Designing a minibinder against a Marinovum AsnC family transcriptional regulator

The target was an AsnC family transcriptional regulator from Marinovum, or possibly one domain of it.

Target sequence: MTTCVFVQLRCKPGTTYKVAEEIVLREIHSELYSTSGDFDLMLKLYIPESEDVGKYINDHLLDIAGIERSRTTLTFKAF

Starting minibinder: HIELDVTVTIRNDGDIPLQLLSVTAFDPRELNLHREPPGAVRVPGAPIEPRGTWTRTMRVEPPGRDVAVVIDQEKPFSPYEIDVDIN

Backbone model:
Amino acid sequence: MTTCVFVQLRCKPGTTYKVAEEIVLREIHSELYSTSGDFDLMLKLYIPESEDVGKYINDHLLDIAGIERSRTTLTFKAF
Amino acid sequence: HIELDVTVTIRNDGDIPLQLLSVTAFDPRELNLHREPPGAVRVPGAPIEPRGTWTRTMRVEPPGRDVAVVIDQEKPFSPYEIDVDIN
């Protein structure tokens, strides 16, 4: 089972393409888009439920050179 | 509307301060990646010391019991764990 997560990234000017290329090479995304506004890229990820979301994103995504800001959107169901 | 208390705990698992800008809670059916939804509750973050924790409770009024949580942070990045408790 996996958890669906959205991540928006702001990249250092001039690095957006290289960041996107590295994301593609890592094959961690289900969707990846170039965006305008406060963020340059938007990713949709499916993260295994056995993994902690914050650790997973940091370990697989946020060490890419050029990333300056990250906005992660998660959903939770109340019981 | 119902009223839910959403408690978010973020633990910095790394060796550098985690730069948490804000945490926002809202109704996931109103998810809009381009703008903050109406009724969203945003709380300011603070740097989380290495191995430290940050906890805040947000009161939201979603139509159901599902909640979306947004974590906004800036470099330098540190690994973190998140726990969300909904009452």

All the structures and effects described here are model predictions, untested by experiment.

The first candidate combined K75R, in a binder loop, with Y80H, in strand 6, and was predicted to strengthen binding. Arginine kept lysine's salt bridge and backbone hydrogen bond to target E68, while histidine, like tyrosine, lay against target G54 and bonded to K55 through the backbone. Nearby, binder I82 gained contacts with target D52 and G54, and binder S78 and P79 let go of target N58. Neither change could be credited alone, and both entered the template, the best design so far.

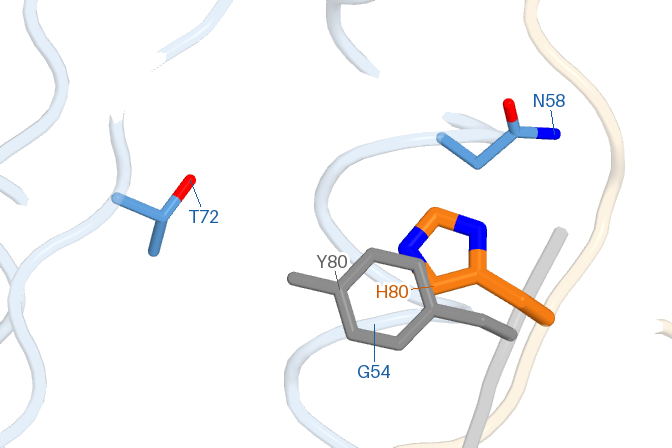
Y80H beside target G54, N58 and T72, with the old side chain gray, the new one orange and target residues blue. The close-ups each come from a single predicted structure, whose polar contacts are dashed; only those that persist from model to model count as bonds in the text.

D66I, in the loop before binder strand 5, was predicted to weaken binding greatly. The aspartate had rested against target K77, and with isoleucine there the binder could not be placed reliably. A branched hydrocarbon may be a poor substitute for an acid beside that lysine.

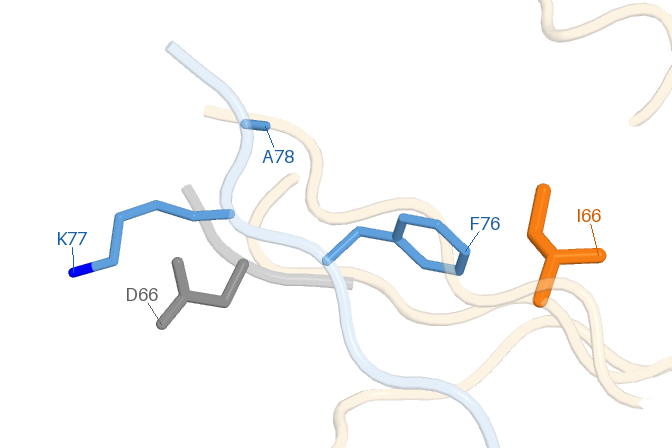
D66I laid onto the earlier design's pose, near target F76, K77 and A78.

Next came L21I in strand 2 with V67D in strand 5, and predicted binding weakened. Isoleucine still touched target R69 as leucine had. The aspartate, however, lost valine's backbone hydrogen bond to target F76, and binder R65 came away from target A78. Aspartate is a poor strand former and may have frayed this end of the pairing, although the two changes were not separated.

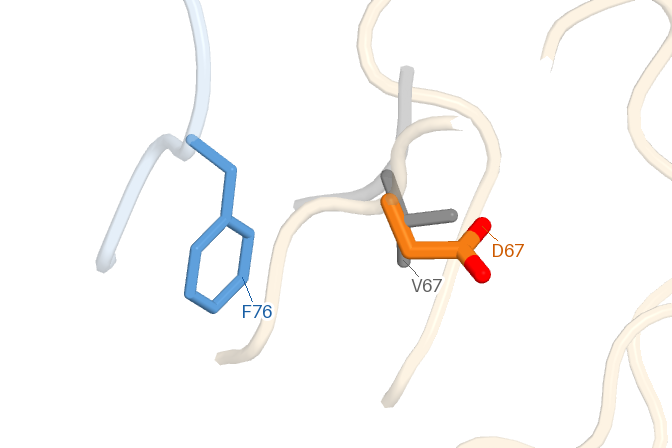
V67D next to target F76.

E81S, in binder strand 6, left predicted binding about the same. The glutamate had pressed against target D52, acid against acid, whereas serine hardly reached it. Any relief from repulsion may have been offset by the lost contact, and the template kept its glutamate.

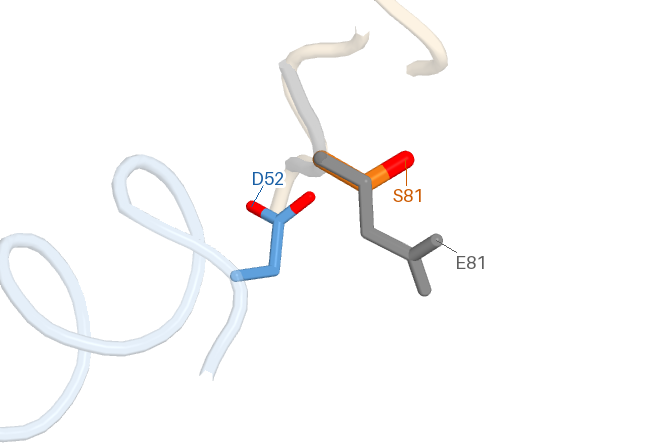
E81S next to target D52.

One position along, I82R was predicted to weaken binding sharply. Isoleucine had sat against target G54 while its backbone hydrogen-bonded to D52, and the arginine variant had no dependable bound structure. An acid nearby might seem inviting, but a long, charged side chain probably fitted badly in this close approach to a glycine.

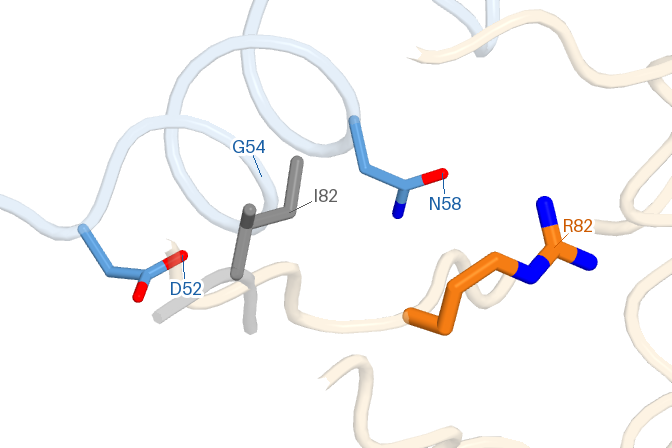
I82R laid onto the earlier design's pose, near target D52, G54 and N58.

The loop change L33M made little difference to predicted binding. Leucine had touched target Q8 and M42, with a backbone hydrogen bond to Q8; methionine leaned on target F6 instead. One hydrophobic contact seemed able to stand in for another, and the change was not kept.

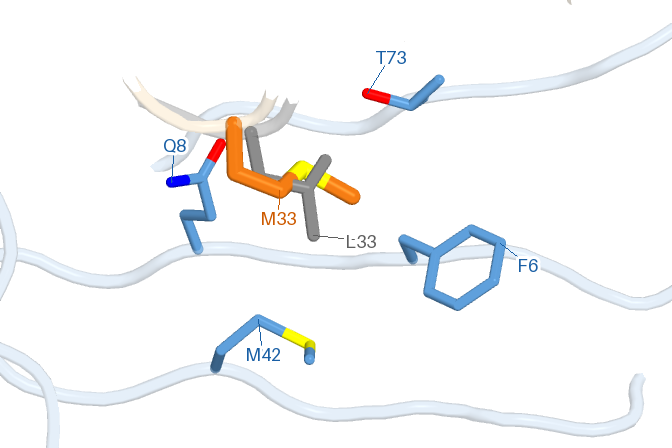
L33M among target F6, Q8, M42 and T73.

With E74H, in binder strand 5, predicted binding was again essentially unchanged. Both side chains only grazed target E68 and R69, so the charge here apparently mattered little. The template stayed as it was.

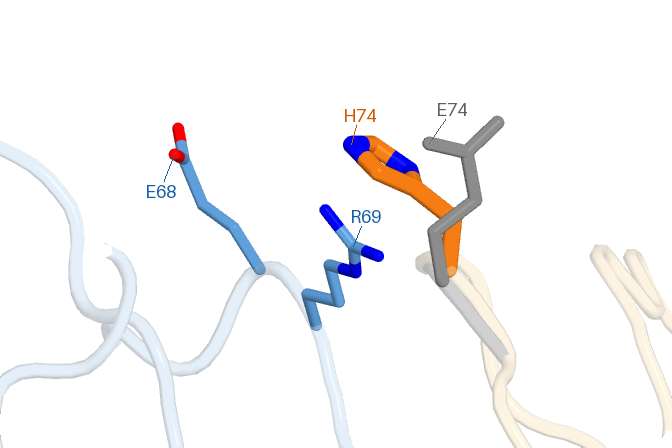
E74H near target E68 and R69.

Two charge reversals together, R65D in a binder loop and E81R, were predicted neither to strengthen nor to weaken binding appreciably. Aspartate preserved the packing and backbone hydrogen bond with target A78, as one might expect of a mainly backbone contact. Arginine at 81 removed the pairing of like charges with target D52 but formed no salt bridge. Neither was carried forward.

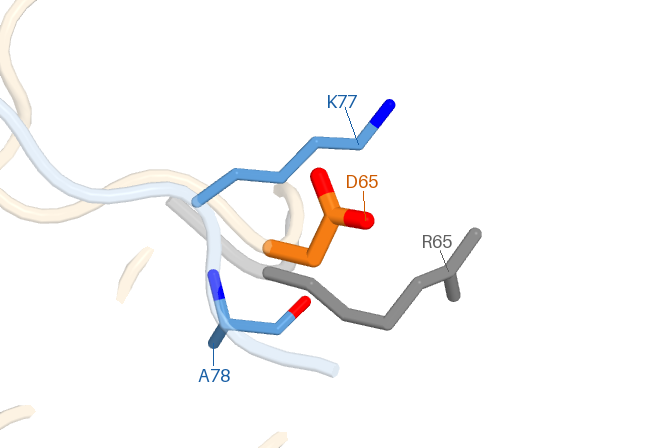
R65D near target K77 and A78.

L4V, in binder strand 1, had no clear effect on predicted binding and was set aside. Leucine had only brushed target A78, and the shorter valine made no lasting contact, so there was probably little to lose.

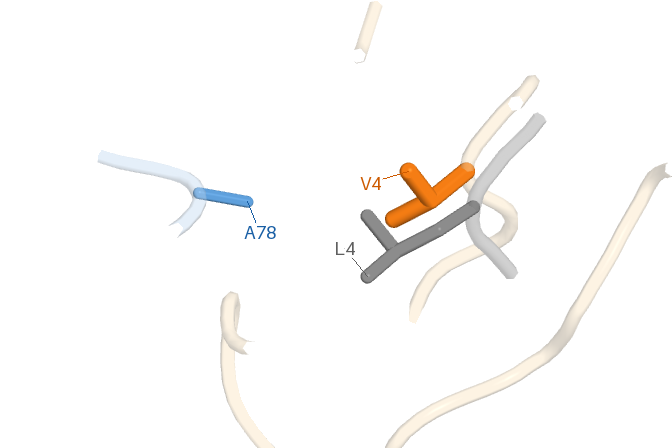
L4V near target A78.

P62A, in binder strand 4, was predicted to strengthen binding and joined the template. Neither residue had any steady contact with the target, although binder L33 now touched target F6. The contacts did not really explain the gain. Replacing a proline frees the backbone, which may have helped the binder's own fold.

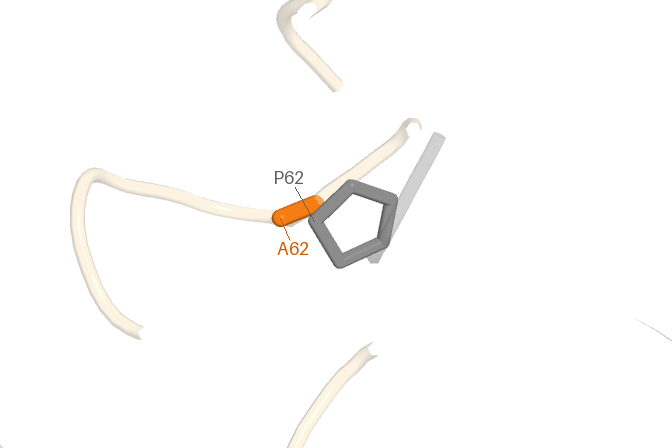
P62A, with no target residue close enough to be drawn.

Weaker binding was predicted for Q73K, in binder strand 5. The backbone hydrogen bond to target S70 survived, and lysine even added packing against that serine, so the contacts gave no clear reason. An extra positive charge may have been unwelcome along a target strand carrying R69 and R71.

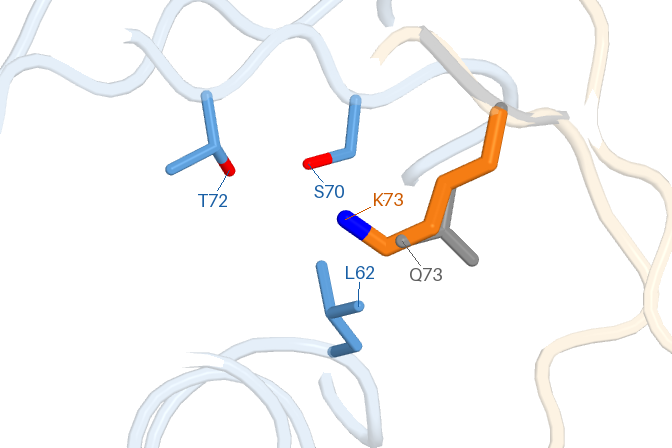
Q73K near target L62, S70 and T72.

E81R on its own left predicted binding much as it was. Arginine lay against target D52 as glutamate had, again without a salt bridge, and binder V67 picked up packing with target F76. Even opposite charges brought no evident benefit here, so the template was retained.

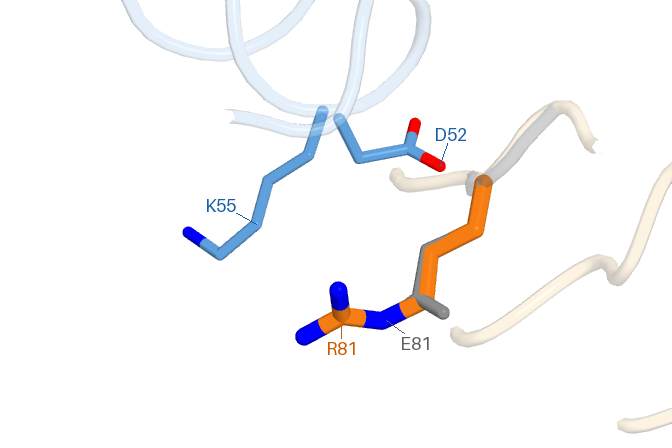
E81R near target D52 and K55.

V70A in strand 5, together with F77L in the following loop, was predicted to weaken binding severely. Valine had covered target R71 and T73, but alanine reached only R71. Phenylalanine had spanned target L62, I67, R69 and S70, whereas leucine held only L62 and I67. New contacts from binder R75 to the target I67 backbone and from binder P79 to target N58 did not compensate. Lost packing was the likely cause, though each change's share was unknown.

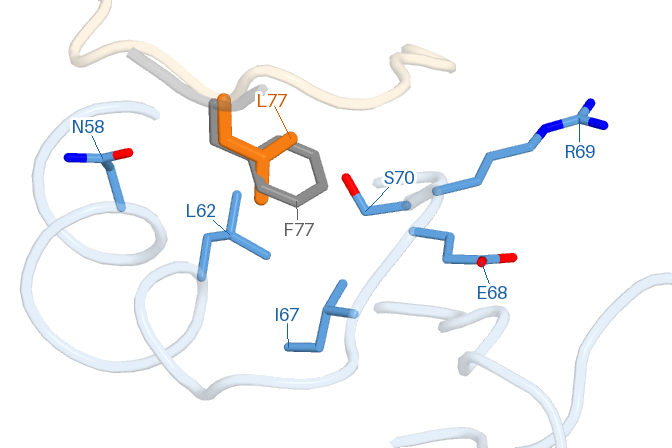
F77L among target N58, L62, I67, E68, R69 and S70.

For P28L, in a binder loop, the prediction was stronger binding. Proline had made no consistent contact, while leucine reached target T75 and K77. It plausibly extended the interface by covering the threonine's methyl group and the hydrocarbon stem of the lysine. This change entered the template.

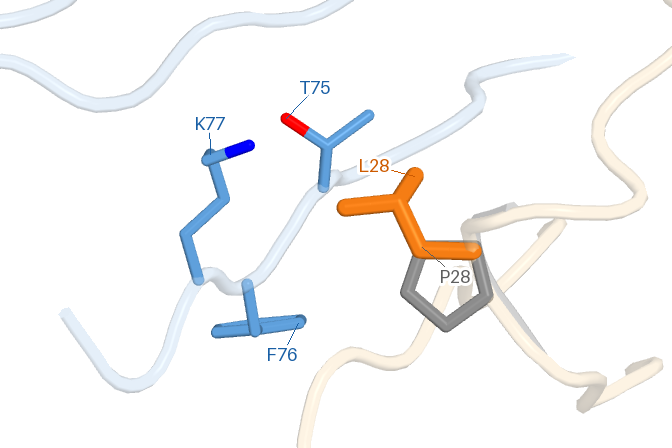
P28L near target T75, F76 and K77.

E81Q scarcely shifted predicted binding and was not adopted. Glutamine kept the contact with target D52 while shedding the negative charge. Taken with serine and arginine, this suggested that binder position 81 was largely indifferent to charge.

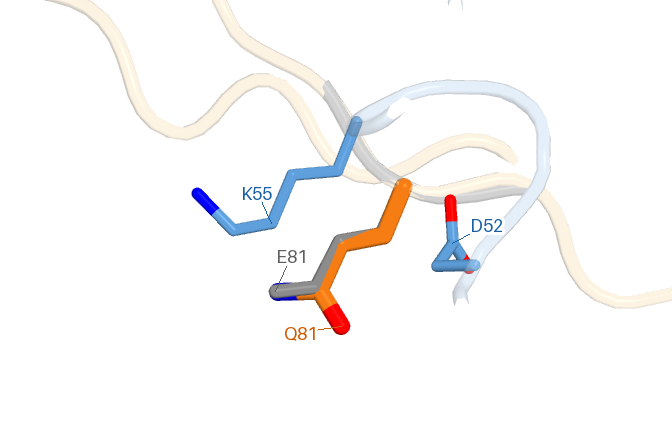
E81Q near target D52 and K55.

D66E also left predicted binding about level, and the template was unchanged. By now the aspartate was hydrogen-bonded to the backbone of target A78. Glutamate traded that bond for packing against target K77 and A78, and binder V67 settled onto target F76. Since either acid served and isoleucine had fared so badly, polarity or charge probably mattered more here than length.

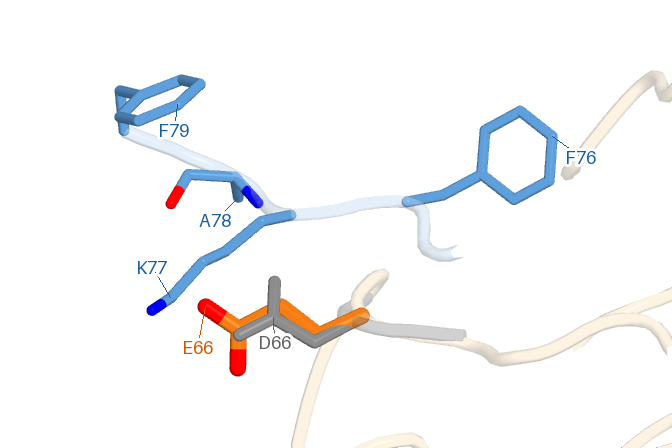
D66E near target F76, K77, A78 and F79.

The best design overall was the P28L candidate, which also carried K75R, Y80H and P62A. It had a confidently modelled interface and was predicted to bind far more strongly than the starting minibinder.

Final sequence: HIELDVTVTIRNDGDIPLQLLSVTAFDLRELNLHREPPGAVRVPGAPIEPRGTWTRTMRVEAPGRDVAVVIDQERPFSPHEIDVDIN

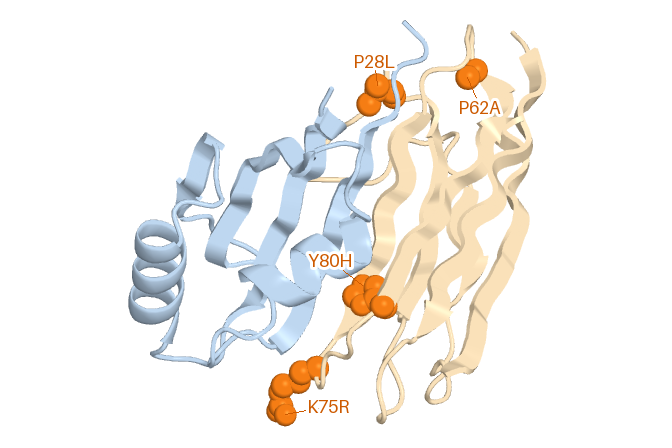
The final complex, with the target pale blue, the binder pale orange and side chains that differ from the start as orange spheres.

What the predictions favored, then, was a binder strand paired along the target's edge, with the backbones of binder V67, V69, I71, Q73 and R75 bonded to target F76, L74, T72, S70 and E68, respectively. Along it they favored valine at 67 and 70 and glutamine over lysine at 73. Binder D72 formed salt bridges with target R69 and R71, though it was never varied.

Around that strand, the favored design used hydrophobic side chains: binder F77 against target L62 and I67, I82 against target G54, and L28 against target T75 and K77. Binder V69, V84 and I86 covered target F76, and binder L31 and L33 covered target F6. The predictions also favored an acid at binder 66, alanine over proline at 62, and R75 with H80 as a pair, while positions 4, 33, 65, 74 and 81 tolerated what was tried. They argued against isoleucine at 66, arginine at 82, shrinking 70 and 77 together, and probably aspartate at 67.